The starting design is a 118-residue nanobody set against VapC, a ribonuclease from Thermaceae.

Target sequence: MEIPDLNVWFALLVPEHPFHSQALRYWEEAEDPALVRVTALGLLRLLTNPTAMDGKPLTVAEAWRVYRELRVASGVPLREEPPELEKVLEGFLSGVTPRLWTDAYLAAFALAGGYRLVSFDRDFLRFPGVPLKLLVP

Starting nanobody: QVKLEESGGGLVQAGGSLRLSCAASGSTSSITVMGWFRQAPGKEREFVADIQLDNGATWYADSVKGRFTIYRDNYKNTVYLQMNSLKPEDTAVYYCNAFDKLIQVYYWGQGTQVTVSS

In silico complex, binder last:
């Protein structure tokens, strides 16, 4: 069971993304990929962001439709927060800077929930013990 | 917006060395990673090396390990790629890359040609 990070979902869903091919290859071999709520919200924000979309953002309605297609047509579940998440997160605090709070949350989610985190971002190596699949850009 | 300007490419004999530079300008406060990709004619663009700007951690493609070194200046606005023991297969356009983690955007330079003659 896997939880792809925001950068993997975004690369997968945007054909012009520089790592789209790598995300597609991951998707074809993905093992029960799932969304986390914070990642889903981040995806909606990026899809509607003019800078992130190279001047061609989706409308809010279009972004919502893309998200719902993941959830319904592709059958991607939204996983609930594991009960032990904050206890695991406390073990990561020495590695947290202000911009890494979401990364630490996702790392704790994966470790506490027994998921493998999937990302292009080597920042996740800061959180020891997290099952991690790093995609090569 | 972030602008990346590469320099330092050129023609060099096999076994030689070059140093590439990439200067970042604009709204750079959220840039967390800078690095290099390359693209040879008829091939896909491939990762070469990157550096995390907060802690200096570096990563290299297997094909360049031991020959290439990435490093940054004290102000994190310029990243260098020292390329030693160059081979004809290193011939490519080299692109600087920067990642803004806050908005999840990748920025690319225009590219600089490196040609290694046999």

Residues are numbered sequentially along each chain, with no antibody scheme. The nanobody's CDR2 faces the target's R99 and a helix carrying R122, D123, L125 and R126. CDR3 stretches from the target's acidic D103 and D121 to its L6, L46 and H17–F19 loop, while framework aromatics rest on the target's P18, F19 and P137.

Every structure and binding change here is computed by structure prediction, and none is measured. The starting design is the first running best.

## K101A

The binder's K101, in CDR3, forms salt bridges with the target's D103, D121 and D123. How would K101A affect binding? Very negatively, the prediction says. No reliable pose emerges, probably because alanine leaves the clustered aspartates without a positive partner.

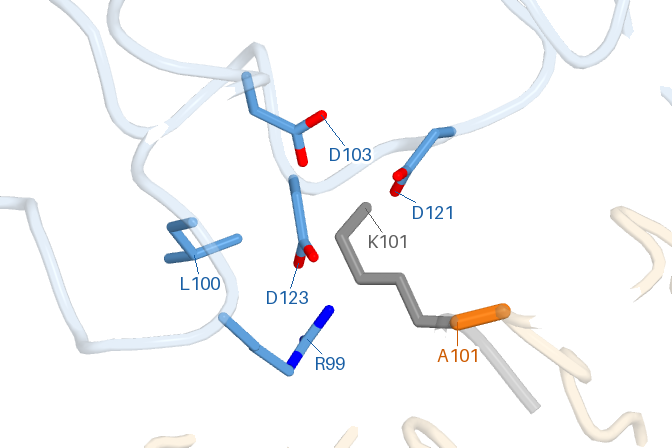
K101A near target R99, L100, D103, D121 and D123, with the old side chain gray, the new one orange and the target's residues blue. In every panel, a dashed line is a polar contact in that particular model; some don't hold up in repeat predictions, and the text doesn't count them.

## W59E

In CDR2, W59 lies against the target's R122 and L125. Is W59E worse at binding than the running best? Yes, it is predicted to be far worse, with no dependable placement. Glutamate could pair with arginine, but likely cannot replace the ring's broad nonpolar surface.

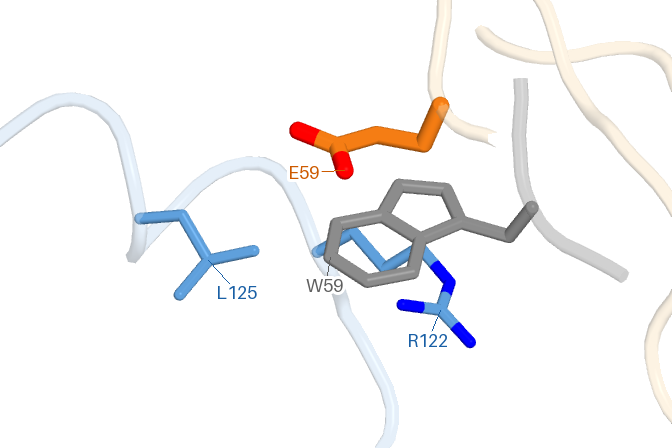
W59E beside target R122 and L125.

## D54S

CDR2's D54 pairs with the target's R99 and R126. Would binding suffer with D54S? Yes, heavily, according to the model, which cannot settle on a complex. Short, neutral serine presumably offers these arginines too little.

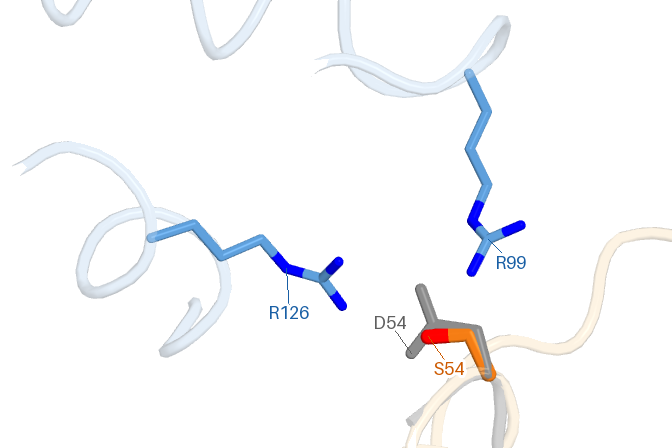
D54S laid onto the earlier design's pose, with target R99 and R126.

## D54R

Would D54R, reversing the charge that faces those same target arginines, make the binder better? Probably not; it is predicted to be far worse. The pose is again uncertain. Together with serine, this suggests that the position needs its negative charge.

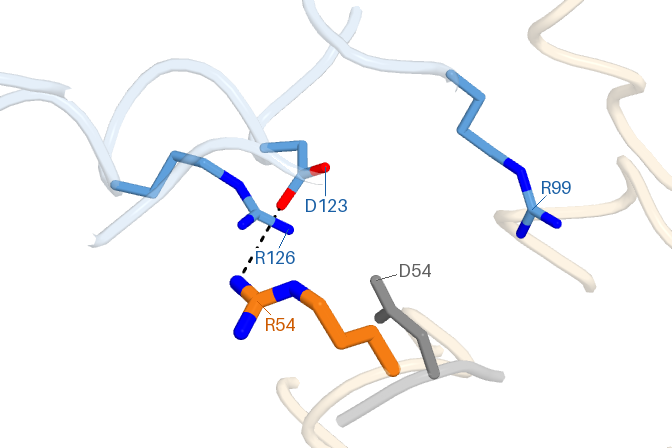
D54R with target R99, D123 and R126.

## Y106R

CDR3's Y106 sits on the target's H17, P18 and F19. Can we order Y106R without worrying about losing binding? No, a steep drop is expected, and no convincing complex appears. Flexible, charged arginine may be a poor match for this cluster of rings.

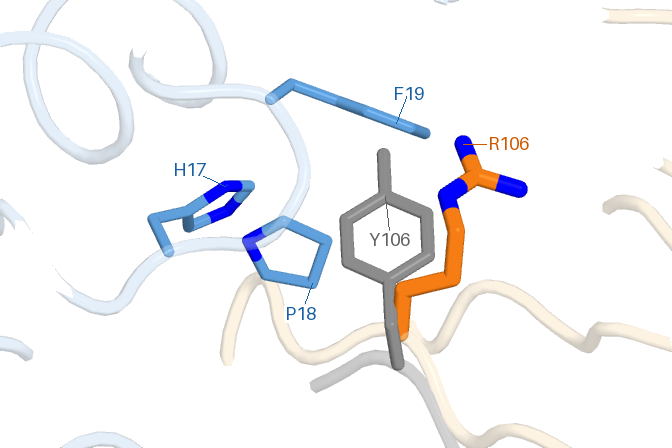
Y106R at target H17, P18 and F19.

## A57I

A57, in CDR2, has no consistent contact with the target. What does A57I do to binding? The predicted effect is negative. Isoleucine finds no steady partner either, and the binder's K101 loses its salt bridge to the target's D123. The extra bulk may shift the binder, though the contacts don't show how.

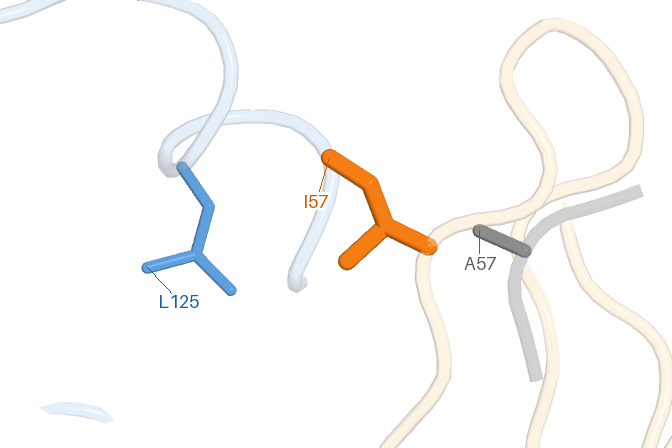
A57I with target L125.

## Y106N

Y106N puts a small amide where tyrosine meets the target's H17–F19 loop. Does it bind less well than the running best? Yes, much less well in the prediction, which yields no trustworthy pose. Asparagine probably covers too little of the loop.

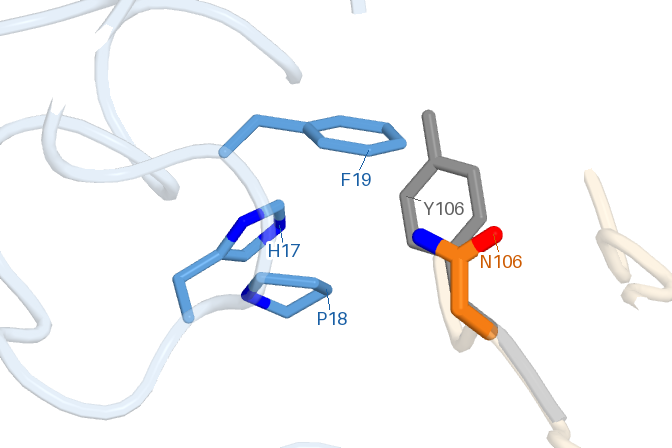
Y106N laid onto the earlier design's pose, with target H17, P18 and F19.

## Q104L

CDR3's Q104 nestles against the target's L6 and L46, both in helices. Would Q104L hurt binding? Yes, the computed loss is large, and the binder has no clear placement. Leucine looks natural beside leucines, so the packing doesn't explain this; glutamine's polar tip may matter.

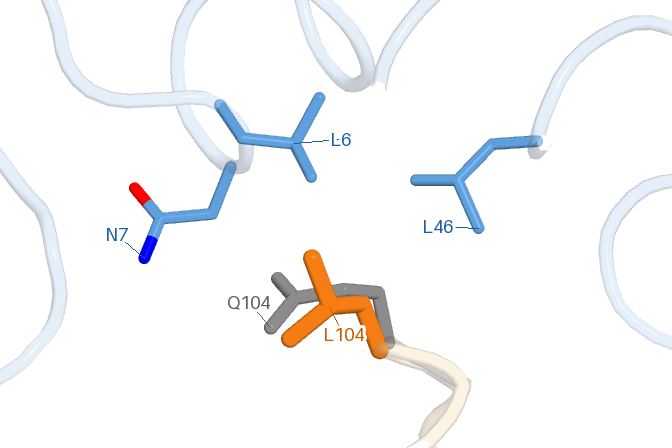
Q104L laid onto the earlier design's pose, with target L6, N7 and L46.

## Y106F

Y106F keeps the ring that lies on the target's H17, P18 and F19 and removes its hydroxyl. Is that an improvement? Probably not; predicted binding is far worse, without a credible pose. All three replacements lack tyrosine's combination of ring and hydroxyl, which may be what fits here, although no hydrogen bond is seen to account for it.

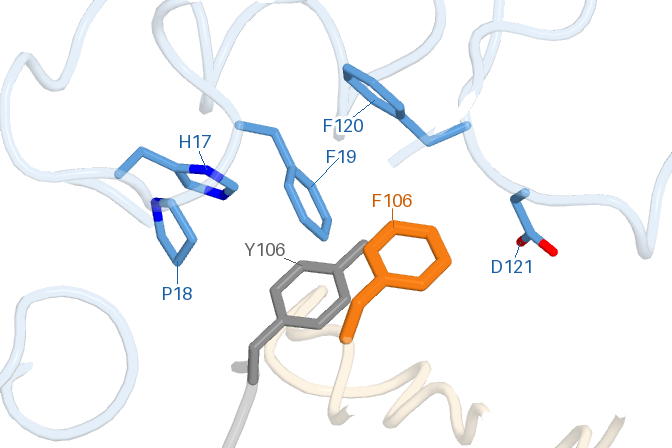
Y106F with target H17, P18, F19, F120 and D121.

## K101N

K101N swaps the lysine bridging the target's D103, D121 and D123 for a neutral amide. Is it safe to order? No, binding is expected to fall sharply, and the pose is unresolved. Asparagine can donate hydrogen bonds, but apparently that is no substitute for lysine's reach and charge.

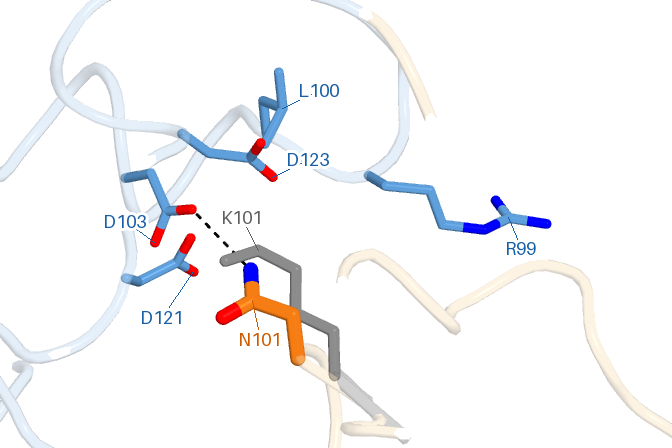
K101N among target R99, L100, D103, D121 and D123.

## F99M

The binder's F99, in CDR3, only grazes the target's D121. How would you describe the impact of F99M? Negative, going by the prediction. Methionine brushes D121 just as lightly, so the contacts leave the loss unexplained. The ring may help support CDR3.

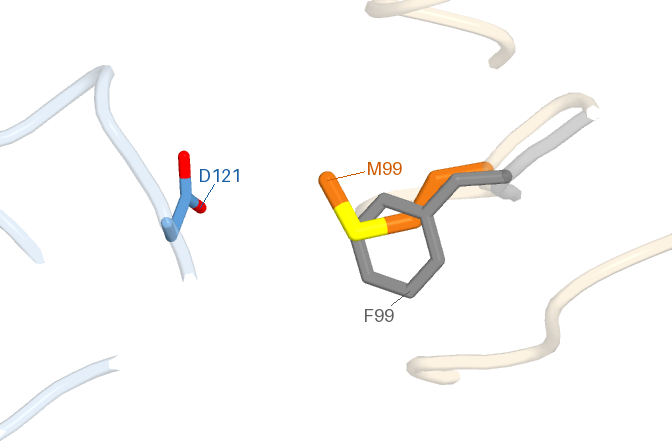
F99M near target D121.

## K101D

K101D places an acid where lysine pairs with the target's aspartates. Is this mutant weaker than the running best? Yes, far weaker as modelled, with no reliable complex. Repulsion is plausible, but the neutral replacements also fare badly, so the missing positive charge is the likely common cause.

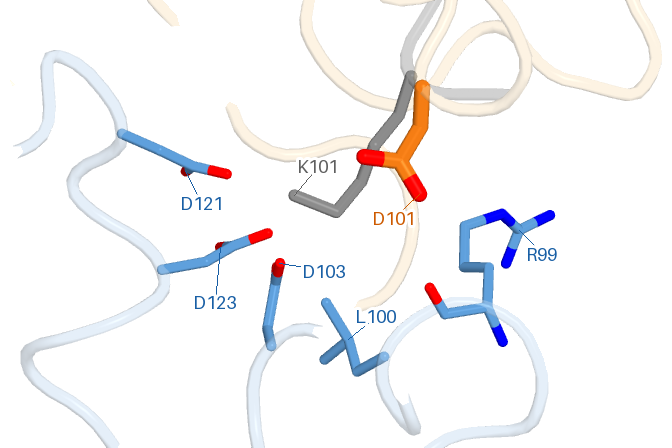
K101D with target R99, L100, D103, D121 and D123.

## D50W

CDR2's D50 makes a salt bridge with the target's R122. If D50W were made, would binding suffer? No, it is predicted to improve. Tryptophan gives up the bridge and leans on the target's terminal P137, which the binder's F37 and F47 also touch. Extending this nonpolar patch seems to be worth more than the ion pair. D50W becomes the running best, and the next mutation is added to it.

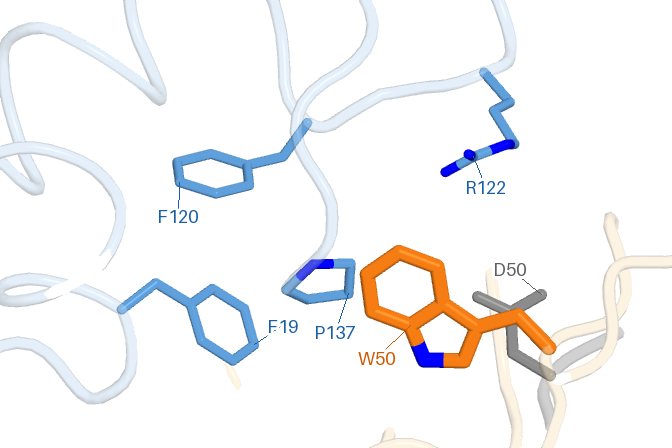
D50W with target F19, F120, R122 and P137.

## Q104K

With W50 in place, Q104 still lies against the target's L6 and L46. Would Q104K make the binder better? Probably not; it looks worse in the prediction.

Lysine keeps L6, loses L46 and forms a salt bridge with the target's D103. The binder's K101 gains contact with target R99, its Y107 with target T51, and its I103 backbone hydrogen-bonds to target R45. However, I103 leaves T51, and the binder's Y106 slips off target H17 and P18. The new bridge seems to come at the cost of CDR3's fit.

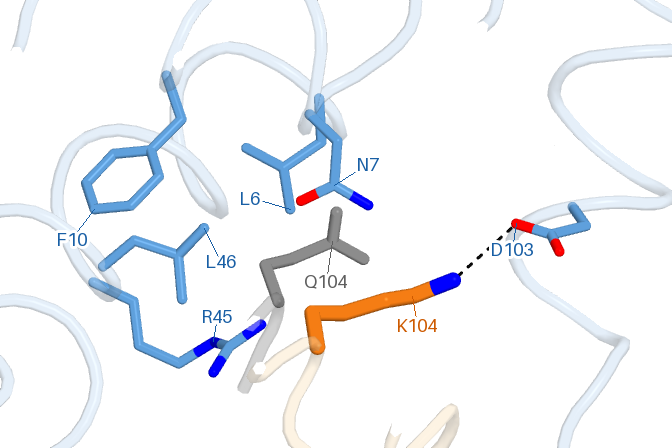
Q104K with target L6, N7, F10, R45, L46 and D103.

## S29L

S29, in CDR1, makes only glancing contact with the target's R99. Can we add S29L without worrying about binding? No, a large drop is predicted, and the pose becomes uncertain. So light a contact hardly explains that; perhaps leucine disturbs the loop's shape.

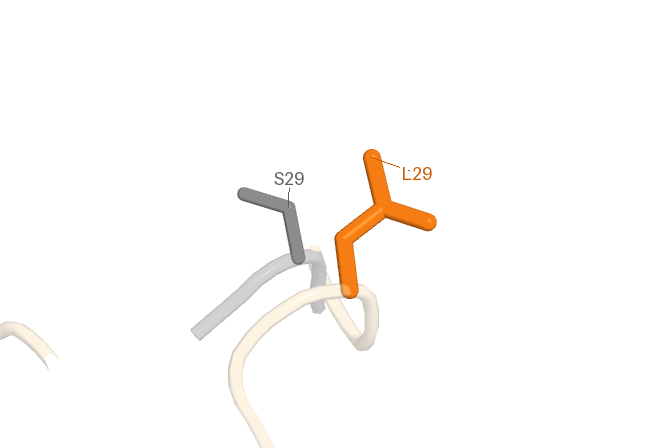
A close-up of S29L, with no target residue near enough to draw.

## Q104E

Q104E turns the amide beside the target's L6 and L46 into an acid of similar shape. What is the effect on binding? Strongly negative, as computed.

Glutamate keeps L6, loses L46 and sits near the target's like-charged D103. As with lysine, the binder's K101 meets target R99, and its I103 trades target T51 for a backbone hydrogen bond to R45. The binder's Y106 also loses target P18, and K101 loses its bridge to target D123. Repulsion may explain why this fares worse than lysine, but all three substitutions point to a preference for a neutral, polar side chain.

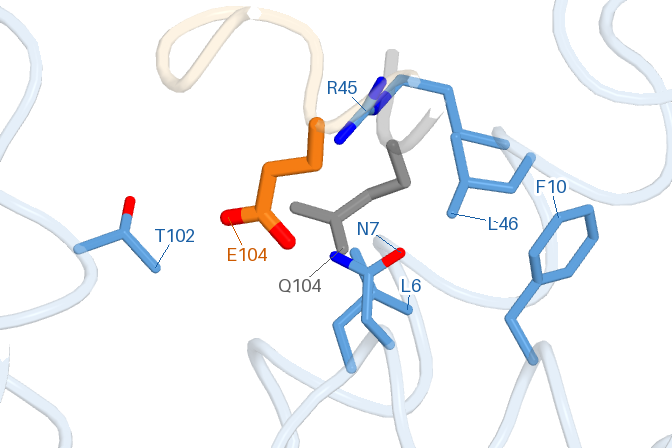
Q104E with target L6, N7, F10, R45, L46 and T102.

## N55Y

CDR2's N55 just brushes the target's R126. Is N55Y worse at binding than the running best? No, it is predicted to be far better. Tyrosine lies against the target's D123 and R126 and hydrogen-bonds to D123. The binder's W50 now also touches target R122, while its D54 gains a bridge to target R99 and gives up the one to R126. A ring with a polar tip probably suits this charged helix by covering side chains while offering a hydrogen bond. N55Y is carried forward.

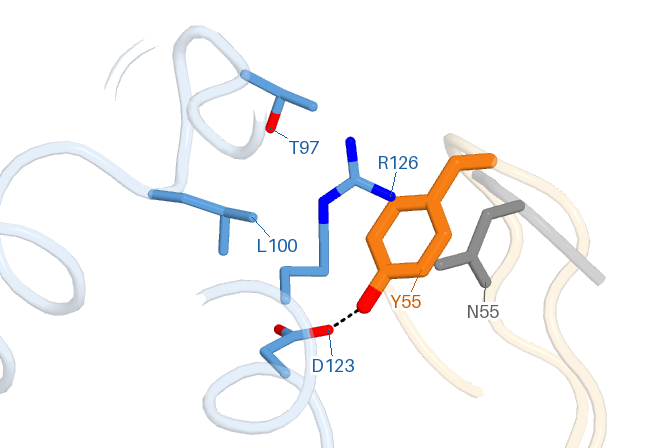
N55Y with target T97, L100, D123 and R126.

## What this target wants

The best design overall is D50W/N55Y, with a confidently modelled interface and predicted binding far better than the start.

Final nanobody: QVKLEESGGGLVQAGGSLRLSCAASGSTSSITVMGWFRQAPGKEREFVAWIQLDYGATWYADSVKGRFTIYRDNYKNTVYLQMNSLKPEDTAVYYCNAFDKLIQVYYWGQGTQVTVSS

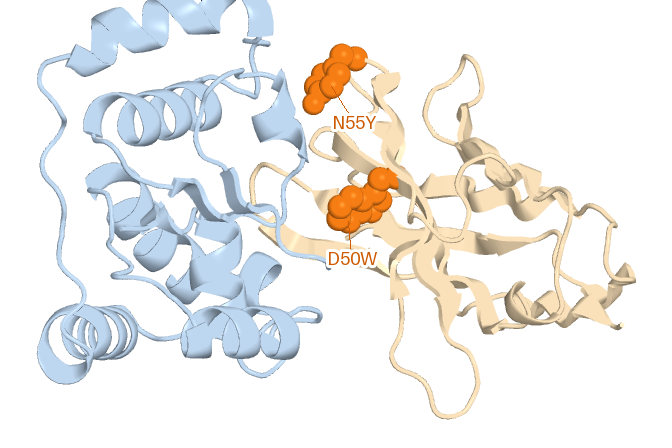
The whole final complex, with the target pale blue, the binder pale orange and the side chains changed by D50W/N55Y as orange spheres.

The predictions favor two charged anchors on the binder: lysine at 101 for the target's D103, D121 and D123, and aspartate at 54 for its R99. They also favor large aromatics in CDR2, with W50 on the target's R122 and P137, W59 on R122, and Y55 on D123 and R126. In CDR3, they prefer tyrosine at 106 for the target's H17–F19 loop and neutral glutamine at 104 beside its L6 and L46.

They argue against neutralizing or reversing either anchor, putting a charge or leucine at binder position 104, or trimming even the hydroxyl from Y106. Bulkier residues at binder positions 29 and 57, and methionine at 99, are also disfavored, although the original side chains make little or no contact with the target.